# Mutating a minibinder against a DUF4304 protein

The target was a DUF4304 domain-containing protein from Flavobacteriaceae.

Target sequence: MQSKEFKKLVESNSQKLNLEKYKTAFYAESEDSIVFLILRRSGYSSKYYLRLKTEIKPFKNDLDKEEFVKHDIADILLSLDSESPEIFDLENSLTDSERSEKMENFFTTTVKEWINNMLSKKSISDKHNYENLFLLPYTKSKLGFK

Starting binder: GKSIDLDSIPVEGEEHQKKLKKVIKKVKKEIKEKEKEGYKVKLIPLDFLPPLLIIVVEKEDPEASIALAVELPPESLEKAKREYEEWLAQ

A model of the two together, with the target as the first chain:
């Protein structure tokens, strides 16, 4: 699958989750947080990263969506591509049909579940020790984790 | 305390070397400026996310902290992680 087709595949699956759109990124917001889904190409390989970036309310400063999407950092980081790496490596042997089917299944299960988990401080607390979830030190302090 | 030496991060391939050198130079400049302002810098290599080195710039007040993230080549991240773990063990 070529890069342009892959980006469209990710975009169409993101739209099926009823997310709001900001430029090439998608997001959802709750009383507890804002959660961004961002597709990013590696600067060092042919792989793509599907990042889930969460900022916990109340924000330190007014959230500038342009700057937030532009930078790699957030209060909580999760690389969703790590949950299904074969989908995001365009140099593997998957056919376009296989990749599209796997992407749809991935979005309707894993991606949807993690977006919902990050929209709630309760769910964040329940999941904060998940091995692939990174909380910044001050995020842990802000939420009362050790 | 000690910090990871950004200049010692190994790189394979000429193209990766050029990209990484530019990124490291920019990051070192930002770190130096923040250290002059009284921030403390903490380097946290993450191997389970997109190969990232997380650069945490802290003050005594945790709410004044600033964080930066830098993508590394996979081979560079592995060595940075080993060096970080050795540094912690001291």
């Amino acid at each position: 699958m070529q890069s342009k087709e892959f980006k469209k595949l990710v975009e169409s699956n993101s739209q099926k989750l009823n997310l709001e759109k900001y430029k090439t990124a998608f997001y959802a917001e709750s009383e507890d947080s804002i959660v961004f889904l961002i597709l990013r190409r590696s600067g060092y390989s042919s792989k793509y990263y599907l990042r889930l970036k969460t900022e916990i309310k109340p924000f330190k400063n007014d959230l500038d969506k342009e700057e937030f999407v532009k930078h790699d950092i957030a209060d909580i980081l999760l690389s969703l591509d790590s949950e299904s790496p074969e989908i995001f490596d365009l140099e593997n042997s998957l056919t376009d049909s296989e990749r599209s089917e796997k992407m749809e299944n991935f979005f309707t299960t894993t991606v949807k579940e993690w977006i919902n988990n990050m929209l709630s401080k309760k769910s964040i607390s329940d999941k904060h020790n998940y091995e692939n979830l990174f909380l910044l030190p001050y995020t842990k302090s802000k939420l009362g984790f050790k | 305390g000690k910090s990871i030496d950004l200049d010692s991060i190994p790189v394979e391939g000429e193209e990766h070397q050029k990209k990484l050198k530019k990124v490291i130079k920019k990051v070192k400049k930002e770190i130096k400026e923040k250290e002059k302002e009284g921030y403390k810098v903490k380097l946290i290599p993450l191997d389970f996310l997109p190969p990232l080195l997380i650069i945490v710039v802290e003050k005594e007040d945790p709410e004044a902290s600033i964080a930066l993230a830098v993508e590394l080549p996979p081979e560079s991240l592995e060595k940075a992680k080993r060096e970080y773990e050795e540094w912690l063990a001291q």

All structures and binding effects described here were computed by a prediction model, not measured in a lab.

## 1. I54->Q and E71->W

The model output for I54->Q with E71->W was severely impaired binding. In the parent, strand residue I54 lay against target I73 and F134, while E71 hydrogen-bonded to target S42, Y49 and the G43 backbone. Glutamine made a greasy contact polar, and tryptophan replaced a hydrogen-bond acceptor with a bulky ring. Either could explain why the variant could not be placed reliably.

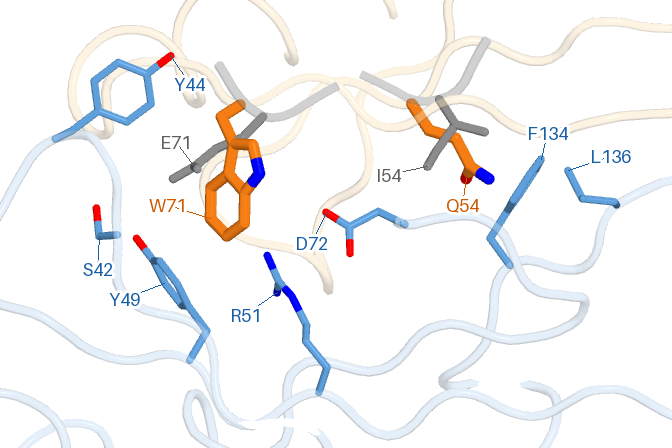
E71->W and I54->Q, with old side chains gray, new ones orange, and target residues including S42, Y49 and F134 blue. Each close-up shows one of several predicted models, with close polar atoms joined by dashes; some don't hold up in repeat predictions, and the text doesn't count them.

## 2. I44->V, A69->N and P73->V

I44->V, A69->N and P73->V had a clear predicted consequence for complex formation: a large loss. Binder I44 had touched target F134, A69 had fitted against target D72 and I73, and P73 had rested on target Y44. Asparagine may have crowded the alanine's spot, but with no dependable complex the mutations could not be separated.

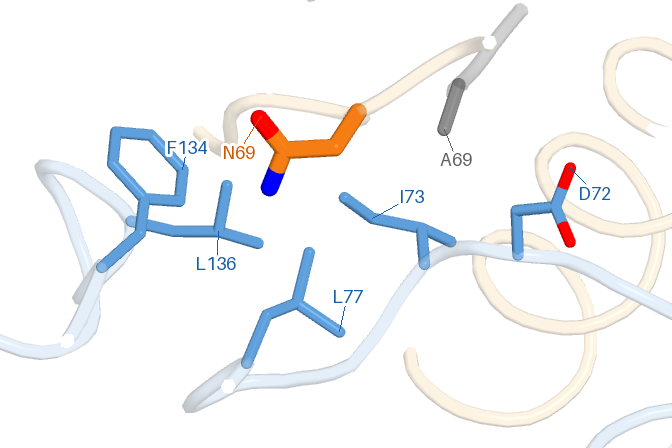
A69->N near target D72 and I73, with the variant overlaid on the parent's pose.

## 3. E58->H and P73->N

Following E58->H and P73->N, the model showed much weaker binding and no trustworthy docking. Binder E58 had only grazed target P137. Removing the P73 ring from target Y44 seemed the likelier problem, since proline both stiffens a loop and sits well against aromatics.

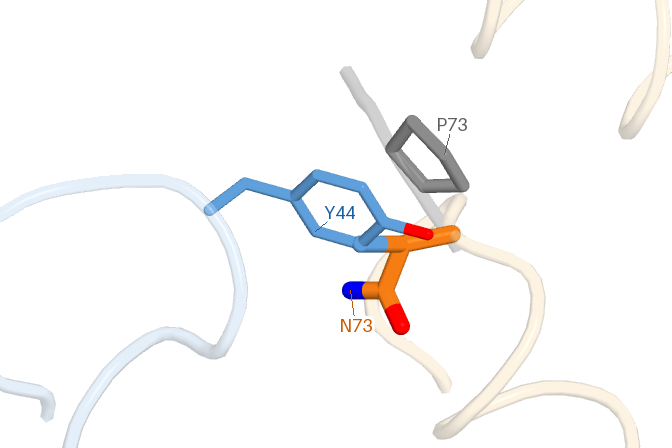
P73->N beside target Y44.

## 4. P50->E and E75->D

For the variant with P50->E and E75->D, predicted affinity increased relative to the parent. Loop residue P50 had contacted target Y49, R51 and S79, whereas the glutamate only brushed S79. Helix position 75 had no persistent contact either way.

The surrounding interface shifted. Binder L46 reached target P137, D47 met target F134, and the E71 backbone bonded to target Y44. Meanwhile, binder F48 let go of target S82 and N132, and L49 left target L78. The benefit may have come from this resettling rather than from either new side chain. This variant became the parent.

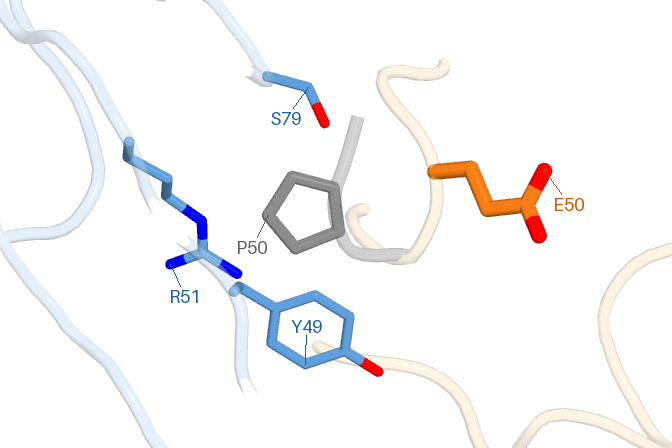
P50->E near target Y49, R51 and S79.

## 5. E63->Y and A69->P

With E63->Y and A69->P, the binder was predicted to hold the target far less firmly, and its placement was uncertain. Loop residue E63 had been only loosely near target K60 and Y138, while A69 sat against target D72 and I73. Proline lacks a backbone NH and fits strands poorly, so it plausibly distorted the binder's third strand.

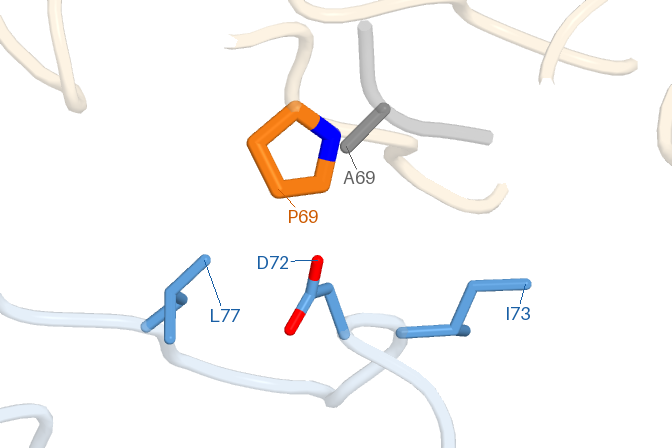
A69->P beside target D72, I73 and L77.

## 6. E30->Y, P51->K and P73->F

The model returned greatly impaired binding for E30->Y, P51->K and P73->F, without a credible complex. Binder E30 had no regular target partner, but P51 had leaned on target Y49 and P73 on target Y44. Losing these prolines may have loosened both loops, and the lysine also put positive charge near target R51.

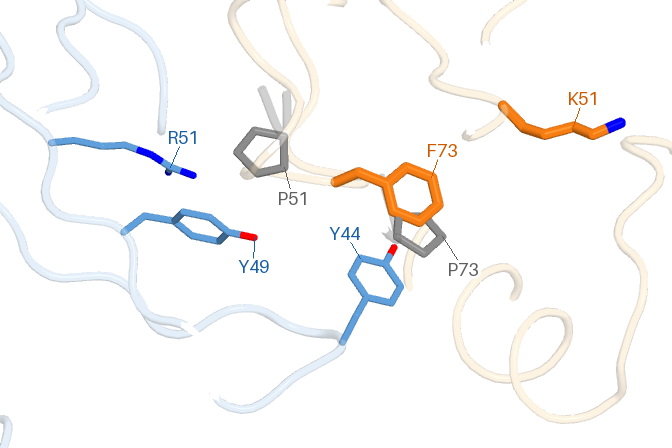
P51->K and P73->F near target Y44, Y49 and R51, superimposed on the parent's pose.

## 7. E12->D, K59->F and E63->Y

For E12->D, K59->F and E63->Y, the computed consequence for complex formation was a large gain. Binder positions 12 and 59 made no lasting contact before or after. Where E63 had skimmed target K60 and Y138, Y63 nestled against both and made a backbone hydrogen bond to K60. An aromatic ring suits a lysine's long aliphatic stem and a neighboring tyrosine, so Y63 was the likeliest contributor, though it was never tested alone. That also pointed to A69->P as the trouble in variant 5.

Elsewhere, binder E50 settled against target Y49, and K19 traded its G43 backbone bond and Y44 packing for a hydrogen bond to target Y44. Binder L46 lost target F134, and K34 came near the like-charged target K60. This variant became the new parent.

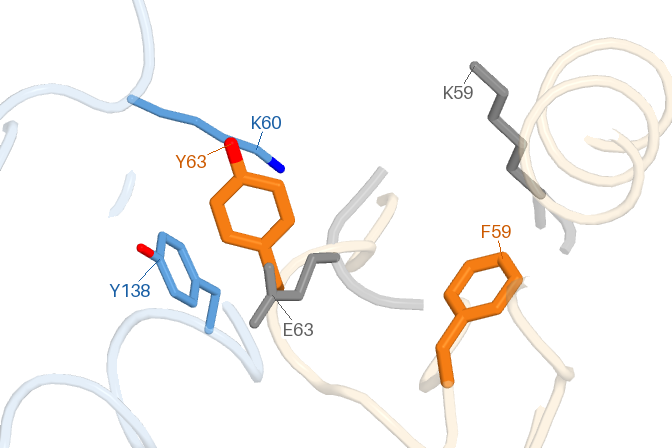
E63->Y and K59->F, with target K60 and Y138.

## 8. I54->L and Y63->P

After I54->L and Y63->P, the modelled complex showed impaired binding. Leucine kept target F134 but lost I73, suggesting that shape mattered at position 54 as well as hydrophobicity. Proline gave up the contact and backbone bond with target K60 and hardly reached Y138. Binder E50 also left target Y49, and P62 left target S141.

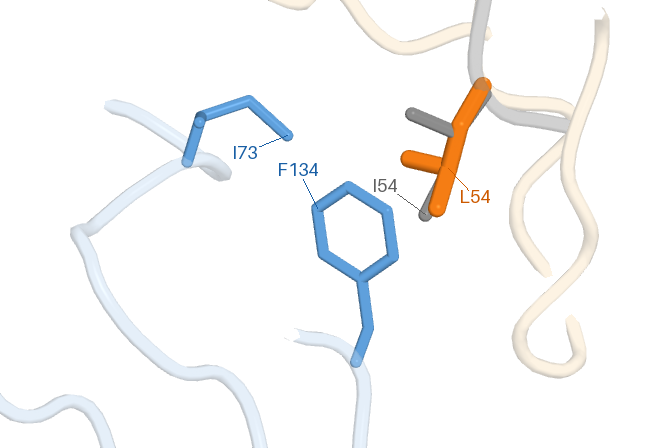
I54->L beside target I73 and F134.

## 9. K21->E and E83->R

The variant carrying K21->E and E83->R roughly matched the parent in predicted affinity. Neither helix position engaged the target before or after, which probably explained why both charge reversals were tolerated. Binder L52 lost its contact with target R51 at no evident cost. The parent was kept.

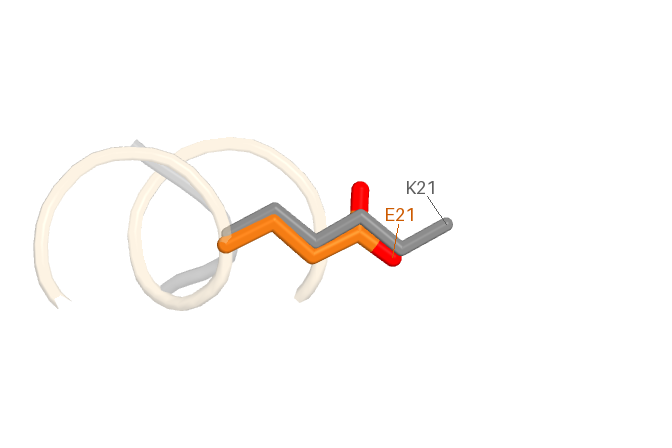
K21->E, with no target residue near enough to be drawn.

## 10. H16->Y, L49->V and L68->V

With H16->Y, L49->V and L68->V, the binder held the target less firmly in the model. Tyrosine preserved the histidine's contact with target Y44. Strand residue L49 had spanned target L77, S79 and N132, while the shorter valine kept L77 and met F134 instead. V68 lost the leucine's faint touch on target I73. Reduced reach at position 49 was a reasonable, if unproven, explanation.

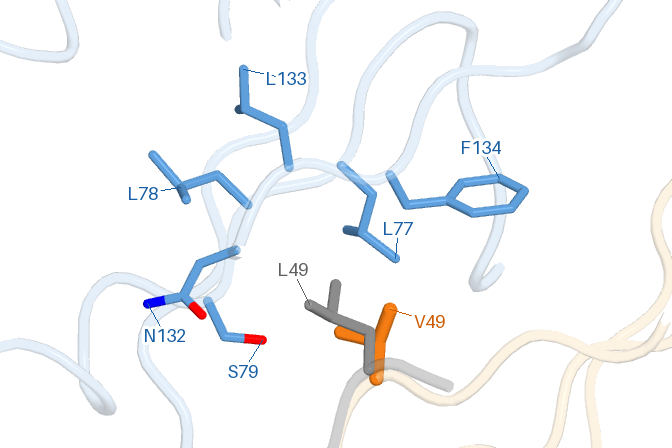
L49->V among target L77, S79, N132 and F134.

## 11. E50->V and A67->D

The prediction for E50->V with A67->D was sharply impaired binding, with no convincing docked arrangement. In the parent, E50 formed a salt bridge with target K47 and lay against Y49, and valine could not supply that charge. A67 faced target I73 and F134, a hydrophobic patch where burying aspartate would likely be costly.

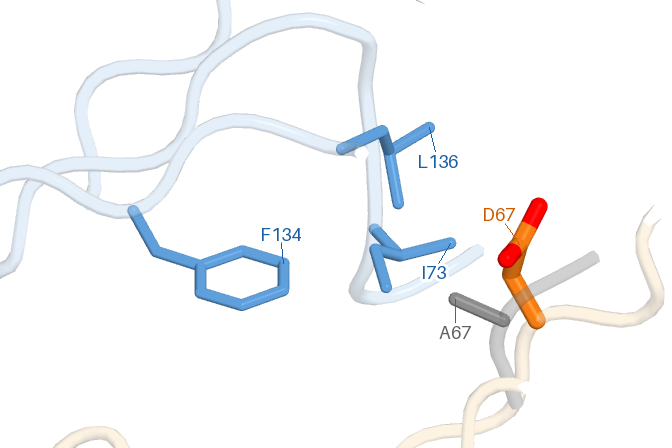
A67->D facing target I73, F134 and L136.

## 12. E71->R and L72->E

E71->R and L72->E meant a large predicted loss in complex formation, and the model could not settle on a placement. Binder E71 had bonded to the target G43 backbone, lain against Y44 and bonded to it through its own backbone. L72 had only grazed target Y44. Arginine cannot replace a carboxylate as an acceptor, and may have been repelled by target R40 and R51.

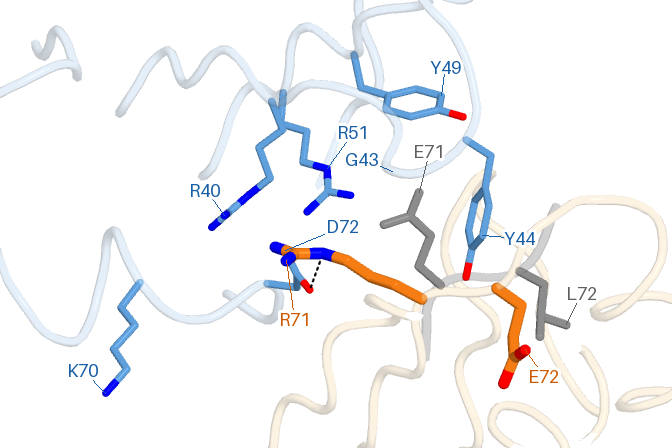
E71->R and L72->E near target R40, G43, Y44 and R51.

## 13. L49->G, E50->K and A69->S

Following L49->G, E50->K and A69->S, computed binding was much poorer and the docking unreliable. Glycine removed the side chain that had covered target L77, S79 and N132. Lysine put a like charge where E50 had paired with target K47, and serine added polarity next to target I73. Any of these could have contributed.

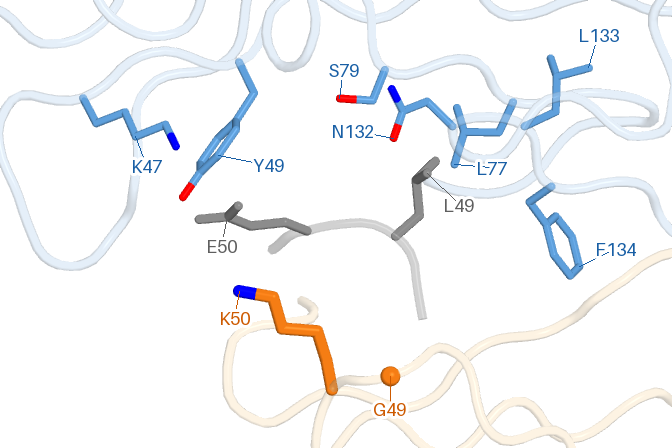
L49->G and E50->K near target K47, Y49 and L77, laid over the parent's pose.

## 14. Y63->L, E71->H and P74->V

For Y63->L, E71->H and P74->V, predicted affinity fell far below the parent's, leaving no reliable complex to inspect. Binder P74 had no consistent target contact. The other mutations removed the ring lying against target K60 and Y138 and the carboxylate at the target's G43–Y44 loop, so both sites may have weakened together.

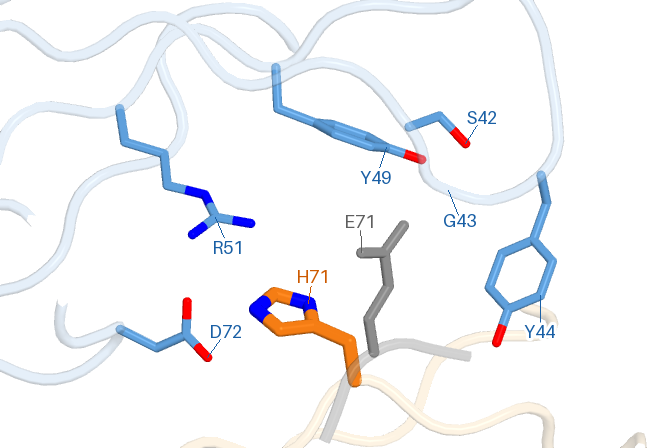
E71->H near target S42, G43 and Y44, overlaid on the parent's pose.

## 15. P51->L, A64->V and L68->E

With P51->L, A64->V and L68->E, the binder was expected to hold the target less firmly. L51 still touched target Y49, and position 64 swapped a marginal contact with target K60 for one with Y138. E68, replacing a leucine that had brushed target I73, hydrogen-bonded to target H71. Binder P62 and Y63 also made new contacts with target S141.

However, binder E50 moved from target K47 and Y49 to S79, losing its salt bridge, and L52 left target D72. Perhaps P51 had been holding that loop in shape.

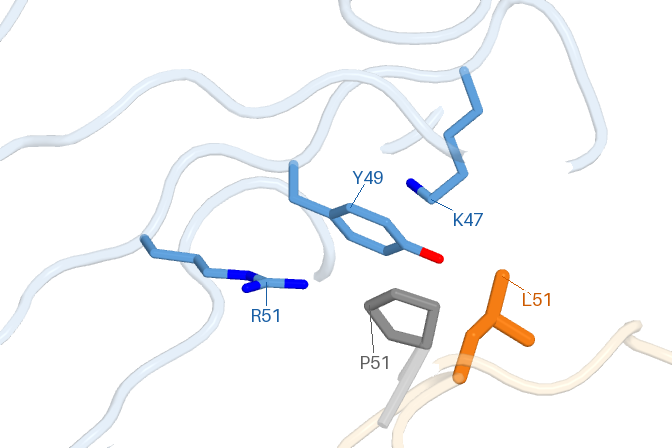
P51->L near target K47, Y49 and R51.

## 16. A67->S and E71->Q

The model output for A67->S with E71->Q was severely impaired binding. S67 lost the alanine's snug fit against target I73 and F134, only skimming I73, L136 and P137. Q71 lost the hydrogen bonds to target G43 and Y44 and sat loosely near Y44 and D72. Binder S65 also lost its bond to the target Y138 backbone, and A69 left target D72. Even these conservative changes, taken together, apparently unseated the third strand.

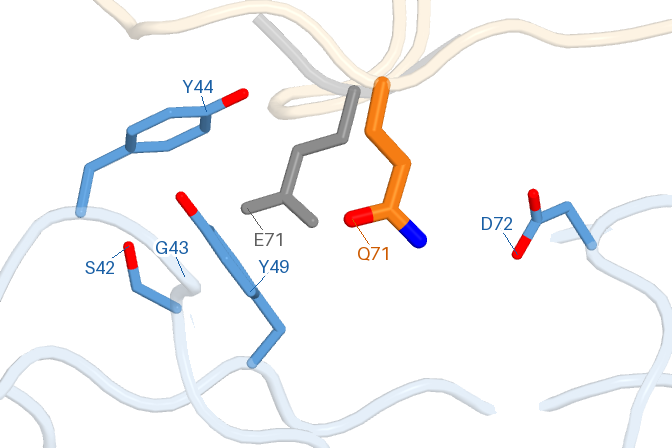
E71->Q near target G43, Y44 and D72.

## What the predictions favored

Variant 7 was the best overall, carrying E12->D, P50->E, K59->F, E63->Y and E75->D. It had a confidently modelled interface and far better predicted binding than the starting design.

Final binder: GKSIDLDSIPVDGEEHQKKLKKVIKKVKKEIKEKEKEGYKVKLIPLDFLEPLLIIVVEFEDPYASIALAVELPPDSLEKAKREYEEWLAQ

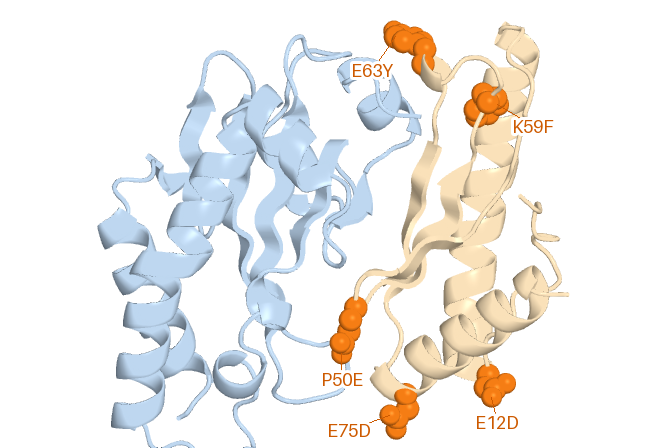
The final complex, with the target pale blue, the binder pale orange and side chains changed from the start as orange spheres.

Because mutations always came in groups, preferences at single positions remained inferences. The predictions favored nonpolar strand residues over target I73, L77 and F134: isoleucine at binder position 54, leucine at 49, and small alanines at 67 and 69. Around that core, they favored glutamate at 71 for the target's G43–Y44 loop, glutamate at 50 near target K47, and tyrosine at 63 against target K60 and Y138. Prolines suited binder positions 51 and 73, against target Y49 and Y44.

Charge swaps on the helices away from the interface were tolerated. The changes to avoid, by these predictions, were polar residues at 54, 67 or 69, proline at 69, a shorter side chain at 49, and any loss of the acids at 50 and 71, the ring at 63 or the prolines at 51 and 73.